# Side-chain changes in a nanobody against a bacterial DUF4314 domain-containing protein

Target sequence: MKYPNKDYIEHLRRKYPPGTRLQLGCMEDEFPVPPGSMGTVECIDDAGQIHMNWDCGRSLALIPGVDSFSRLPVPKEKDGDAR

Starting nanobody sequence: EVQLLESGGGEVQPGGSLRLSCAASGFTFSGSVMSWYRQAPGKQREWVSTITFHGIPMYAESVKGRFTISRDNAKNTLYLQMSSLRAEDTAVYYCAAAESRGRRQRVREPSGYDYWGQGTLVTVKP

Co-folded model of the target and the binder:
């Protein structure tokens, strides 16, 4: 679907608000982010793509219904501080 | 023929403001993701800001709160309102466009853009 309706876009924005942490399963792309990469949601665009700030520095968007990914639980306090 | 033509650059004092414009032609502007990039002497081209075809803005951390990207689809024009300018903002600013239909977006990566302007120089005097 090239331009999803507004109700679907609103659903995506509620499900994946800015700051949401996601982990990639897989994506098909010429230069993909590696499977298992983690990143933070920047926004959902009007085409339904999830714009990402990947921890590795890449910016490839996720396409719901095409790419596989999952929401991460909140980061553990010790992992976030101790590194 | 696709054309992106930047204007509005110039010399300003620190703390000053400038408004950049990018006049677009030769492609479907209203269906494109539009971005500003900049390049300072001796540095790599750096992402500044992106606006989606429905007006959702994104900003580099270094310009958040100081720069505002906007678009006018009726005039096929992209804007960047720059305020609180610093010496570090000195660069040539480039307008870039990507068709968004069915394409995975990669807004912070220059290879994700189909069209580039010639650039407009912004100089912030120290």
């Amino acid at each position: 679907m090239k331009y999803p309706n507004k109700d679907y876009i609103e659903h995506l924005r509620r499900k994946y608000p800015p700051g949401t942490r996601l982990q990639l399963g897989c994506m098909e792309d010429e230069f993909p982010v590696p499977p298992g990469s983690m990143g933070t949601v920047e926004c959902i665009d009007d085409a339904g793509q999830i714009h990402m700030n990947w921890d590795c520095g890449r910016s490839l968007a996720l396409i719901p219904g095409v790419d596989s990914f999952s929401r991460l639980p909140v980061p553990k306090e010790k992992d976030g501080d101790a590194r | 023929e696709v054309q992106l033509l930047e204007s509005g650059g110039g010399e300003v004092q620190p703390g000053g403001s400038l408004r950049l414009s990018c006049a677009a032609s030769g492609f479907t502007f209203s269906g494109s993701v539009m971005s500003w990039y900049r390049q300072a002497p001796g540095k790599q081209r750096e992402w500044v800001s992106t606006i989606t075809f429905h007006g959702i803005p994104m900003y580099a951390e270094s310009v958040k709160g100081r720069f505002t990207i906007s678009r006018d689809n009726a005039k096929n024009t992209l804007y960047l309102q720059m305020s609180s300018l610093r010496a570090e903002d000195t660069a040539v600013y480039y307008c870039a466009a990507a068709e968004s239909r069915g394409r995975r977006q990669r807004v912070r990566e220059p290879s994700g853009y189909d069209y580039w302007g010639q650039g407009t120089l912004v100089t912030v005097k120290p």

The site spans the target's strands and loops from Glu42 to Ile63, together with nearby loop residues such as the acidic Asp29 and Asp67. The nanobody's second binding loop, CDR2, lies against target Cys43 to Ala47. Its third, CDR3, hydrogen-bonds through its backbone to target Gln49, Ser59 and Ala61, while binder Arg104 forms salt bridges with target Asp29 and Asp67. Residues are numbered sequentially along each chain, without an antibody scheme.

All structures and effects on binding are computed estimates, and none has been measured. Each round makes changes to the best design so far, called the incumbent, and is judged against it.

Round 1. Q105V is predicted to bind more weakly. Gln105 in CDR3 rests against target His51 and hydrogen-bonds through its backbone to target Gln49 and Ala61. Valine is shorter and branches near the backbone, which may disturb this close fit, but the variant has no reliable pose to confirm it.

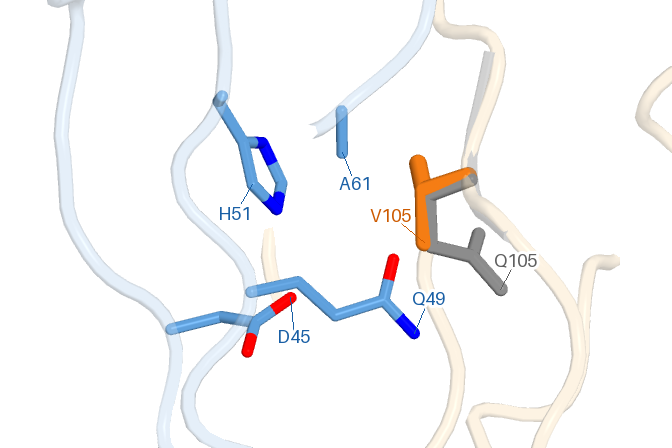
Q105V near target Gln49, His51 and Ala61, with the old side chain gray, the new one orange and target residues blue. Dashes in these pictures mark polar contacts in a single prediction; the discussion ignores those that don't recur across predictions.

Round 2. M58D/E109T also weakens predicted binding. Met58 in CDR2 only grazes target Glu42 and His51, whereas Glu109 in CDR3 forms a salt bridge with target Arg58 and hydrogen-bonds to target Ser59. The new contacts are uncertain, and either adding an acid near target Glu42 or removing one beside target Arg58 could be responsible.

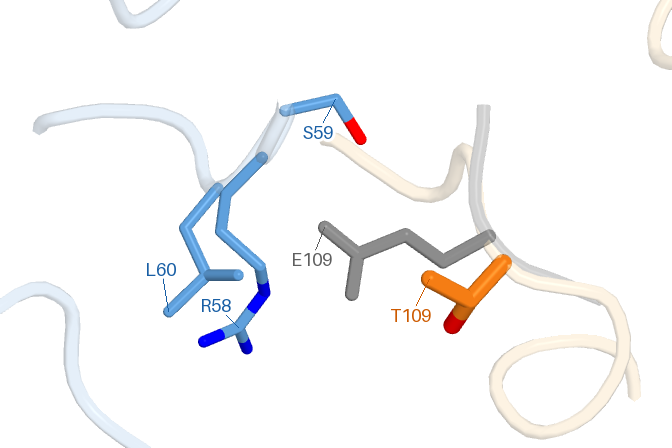
E109T, laid onto the incumbent's pose, near target Arg58, Ser59 and Leu60.

Round 3. With E109V alone, the nanobody is expected to bind more weakly. Its placement is unresolved, but valine can supply neither glutamate's charge for target Arg58 nor its side-chain hydrogen bonds to Ser59.

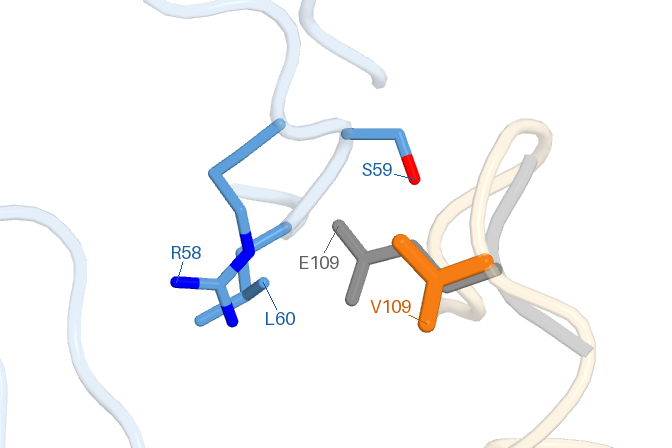
E109V, superimposed on the incumbent's pose, beside target Arg58, Ser59 and Leu60.

Round 4. E109N is predicted to bind more weakly, and no dependable pose emerges. Asparagine can hydrogen-bond but is neutral and shorter than glutamate, so polarity alone seems insufficient beside target Arg58 and Ser59.

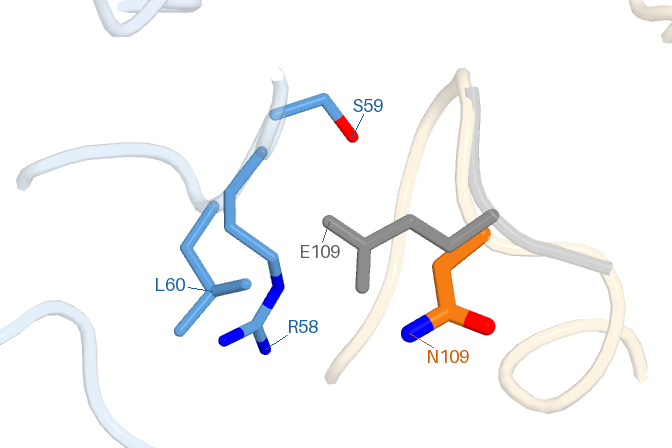
E109N, placed in the incumbent's pose, with target Arg58, Ser59 and Leu60.

Round 5. R103Y/R106L gives weaker predicted binding. In CDR3, Arg103 hydrogen-bonds to target Gln49 through its backbone, while Arg106 pairs with target Asp29 and leans on target Leu60. Leucine cannot keep that salt bridge, although with paired changes and an uncertain pose the loss cannot be assigned.

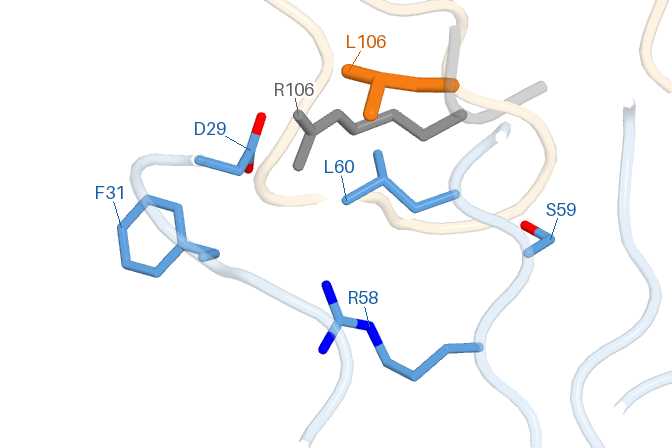
R106L among target Asp29, Arg58 and Leu60.

Round 6. E109R is predicted to bind far more weakly, so the starting design remains the incumbent. The variant cannot be placed with confidence, but reversing the charge plausibly turns attraction to target Arg58 into repulsion.

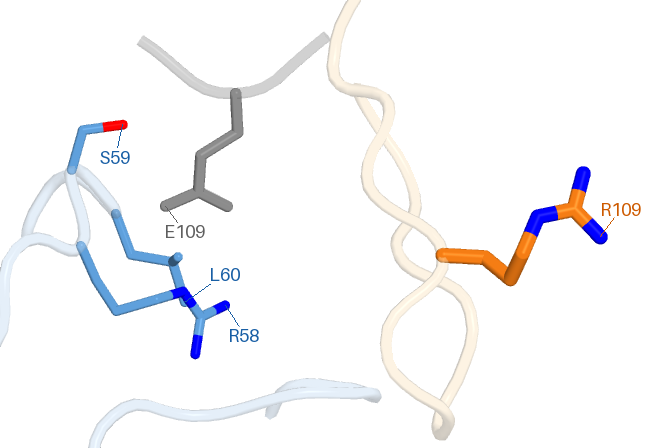
E109R, overlaid on the incumbent's pose, near target Arg58, Ser59 and Leu60.

Round 7. G31D/S100Q is predicted to bind more tightly and becomes the incumbent. In CDR1, Asp31 brushes target Tyr3, as glycine does. In CDR3, the longer Gln100 keeps serine's light contact with target Tyr3 and Gln49 and also reaches Ala47. These faint contacts do not explain the gain, and neither change can take sole credit.

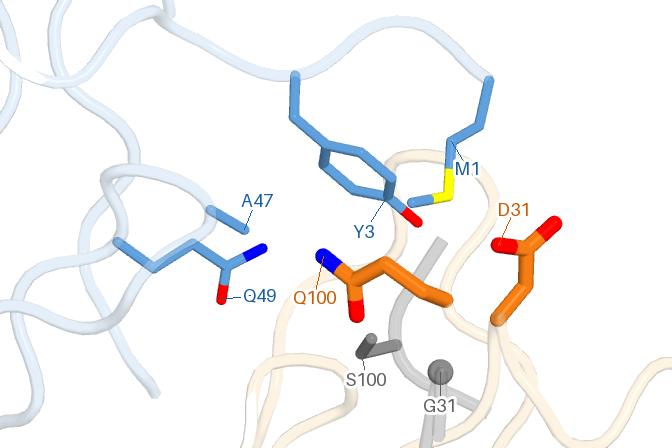
G31D/S100Q with target Met1, Tyr3, Ala47 and Gln49.

Round 8. With M58G/R106F, predicted binding is much weaker. In the incumbent, binder Met58 lies against target Cys43 and His51, and glycine has no side chain to replace it. Phenylalanine, in turn, cannot reproduce the salt bridge from binder Arg106 to target Asp29. Either loss may matter, and the new pose is uncertain.

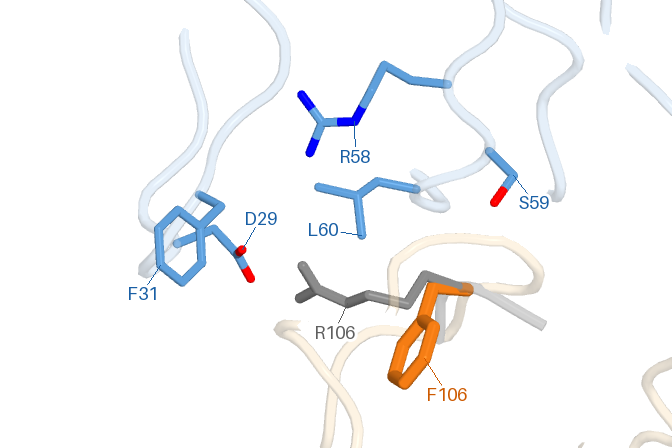
R106F near target Asp29, Phe31, Arg58 and Leu60.

Round 9. D31T/V107N is expected to bind far more weakly. Binder Asp31 only skims target Tyr3, and binder Val107 makes similarly light contact with target His51 and Ser59. The variant has no trustworthy pose, and these contacts do not account for so large a drop.

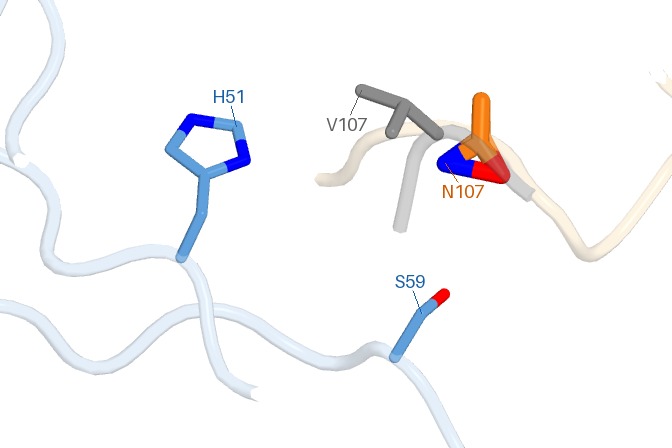
V107N, laid onto the incumbent's pose, beside target His51 and Ser59.

Round 10. F53H/E109Q sharply weakens predicted binding. Phe53 in CDR2 sits against target Tyr3, Asp46 and Ala47, where histidine would offer a more polar ring. Glutamine preserves the length of binder Glu109 but removes the charge facing target Arg58. That fits the earlier rounds, though the pose is unresolved and histidine may contribute.

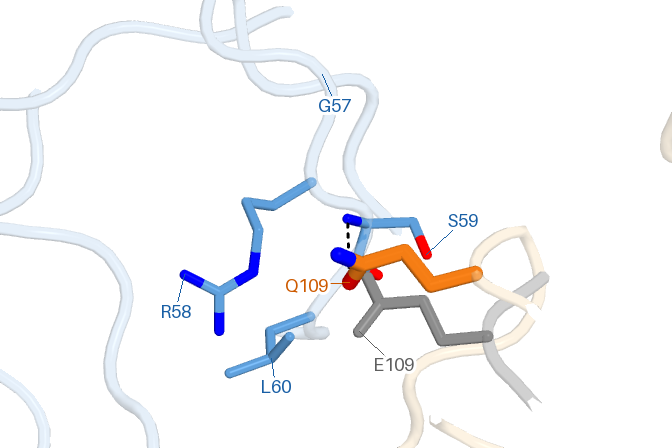
E109Q alongside target Gly57, Arg58, Ser59 and Leu60.

Round 11. H54S/E109V is predicted to bind far more weakly, with no reliable placement. His54 in CDR2 touches and hydrogen-bonds to target Asp46, which serine may be too short to reach. Since E109V is already unfavorable alone, the cost of H54S remains unclear.

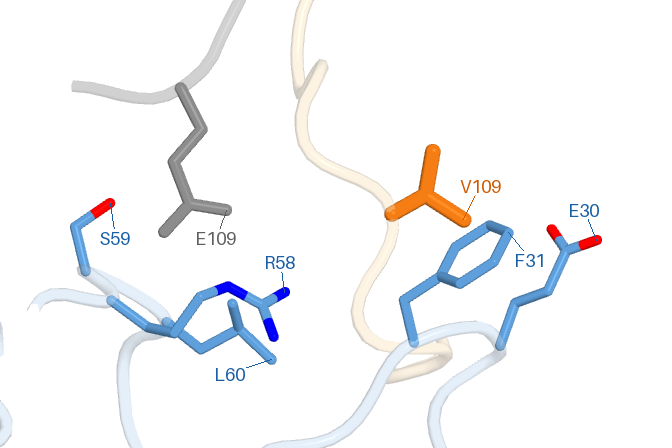
E109V, superimposed on the incumbent's pose, near target Arg58, Ser59 and Leu60.

Round 12. F53V/R106T is modelled to bind more weakly. Binder Val53 retains only a glancing contact with target Tyr3. Binder Thr106 stays against target Leu60 and hydrogen-bonds to Ser59, but loses the salt bridge to Asp29. Elsewhere, binder His54 gains contact with target Tyr3, and binder Glu109 loses a hydrogen bond to target Ser59. The lost polar contacts are a plausible cause, although neither change is tested alone.

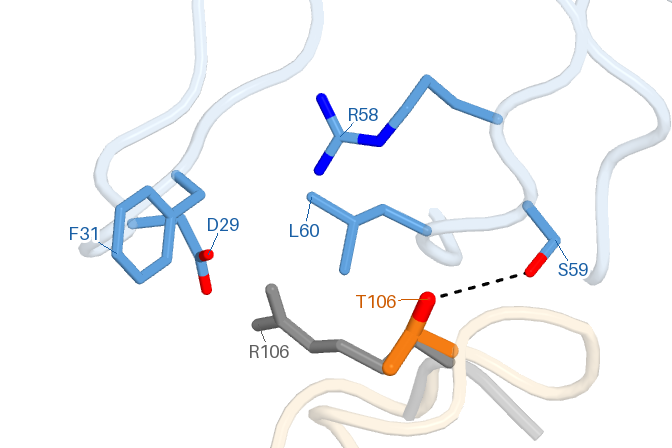
R106T with target Asp29, Ser59 and Leu60.

Round 13. For E109Y, predicted binding is far weaker. The pose is uncertain, but a bulky neutral ring presumably substitutes poorly for the carboxylate that engages target Arg58 and Ser59.

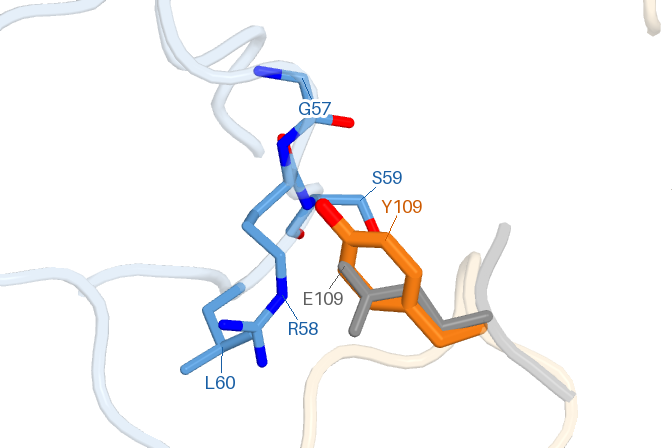
E109Y, placed in the incumbent's pose, near target Gly57, Arg58 and Ser59.

Round 14. R101L is predicted to bind more tightly and is carried forward. Arg101 in CDR3 has no persistent partner on the target, whereas leucine settles against target Tyr3. Binder Gln100 also gains a hydrogen bond to target Asp45. A compact hydrophobic side chain probably suits this aromatic surface better than a flexible charged one.

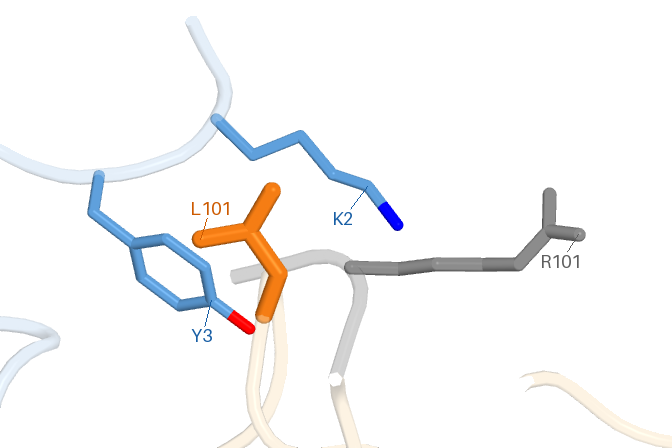
R101L beside target Lys2 and Tyr3.

Round 15. M58H is expected to bind much more weakly. Binder Met58 fits against target Glu42, Cys43 and His51, while histidine merely grazes Glu42. The hydrogen bond from binder Gln100 to target Asp45 also disappears. A rigid polar ring seems unable to follow the surface as flexible methionine does.

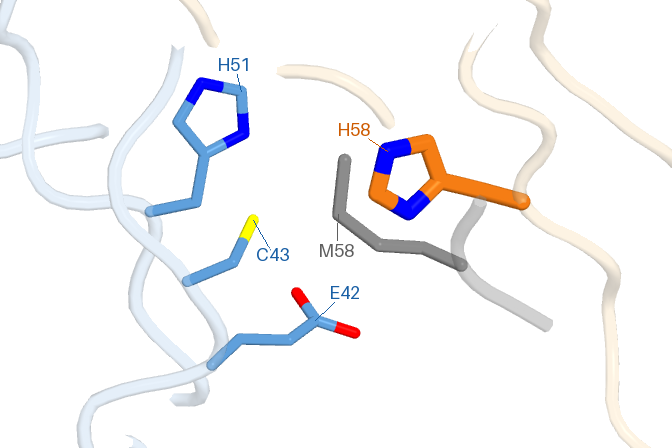
M58H near target Glu42, Cys43 and His51.

Round 16. F53P is predicted to bind more tightly and joins the incumbent. Proline gives up phenylalanine's packing against target Tyr3 and Asp46, keeping only a light touch on Tyr3. Meanwhile, binder Gln100 switches its hydrogen bond from target Asp45 to Tyr3. The contacts alone do not explain the gain, but proline may restrain CDR2 in a useful shape, as histidine and valine would not.

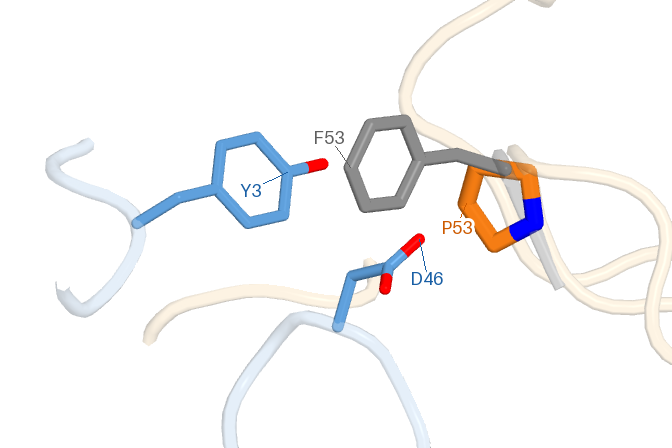
F53P beside target Tyr3 and Asp46.

The best design overall carries G31D/F53P/S100Q/R101L. It has a confidently modelled interface and is predicted to bind far more tightly than the starting nanobody.

Final sequence: EVQLLESGGGEVQPGGSLRLSCAASGFTFSDSVMSWYRQAPGKQREWVSTITPHGIPMYAESVKGRFTISRDNAKNTLYLQMSSLRAEDTAVYYCAAAEQLGRRQRVREPSGYDYWGQGTLVTVKP

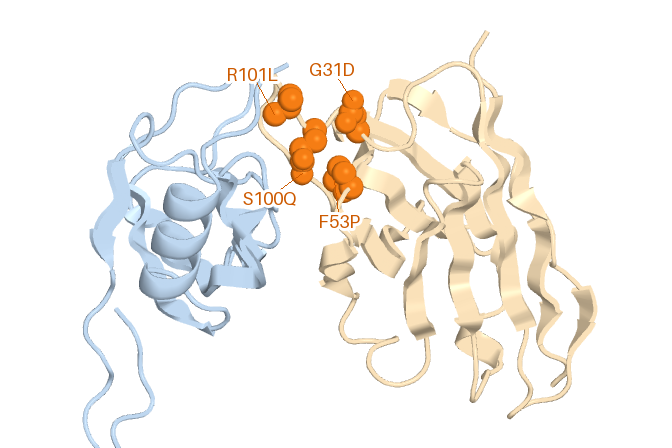
The whole final complex, with the target pale blue, the binder pale orange and side chains that differ from the start as orange spheres.

For this target, the predictions favor a CDR3 that hydrogen-bonds through its backbone to target Gln49, Ser59 and Ala61 and matches the surrounding charges. Binder Arg104 and Arg106 face target Asp29, with Arg104 also reaching Asp67. Binder Gln105 rests on target His51, binder Arg108 hydrogen-bonds to target Asn53, and binder Glu109 pairs with target Arg58. Glutamate at 109 has the strongest support, while the roles of Arg104 and Arg108 rest on modelled contacts alone.

Around this core, the predictions favor hydrophobic Leu101 against target Tyr3, flexible Met58 across target Cys43 and His51, proline at binder position 53, and binder Asp31 and Gln100 as a pair, with binder His54 retained beside target Asp46. They disfavor the neutral and positive replacements tried at binder position 109, valine at 105 and histidine at 58. Removing the charge at 106 or making 107 polar also looks unfavorable, although that evidence comes only from paired changes.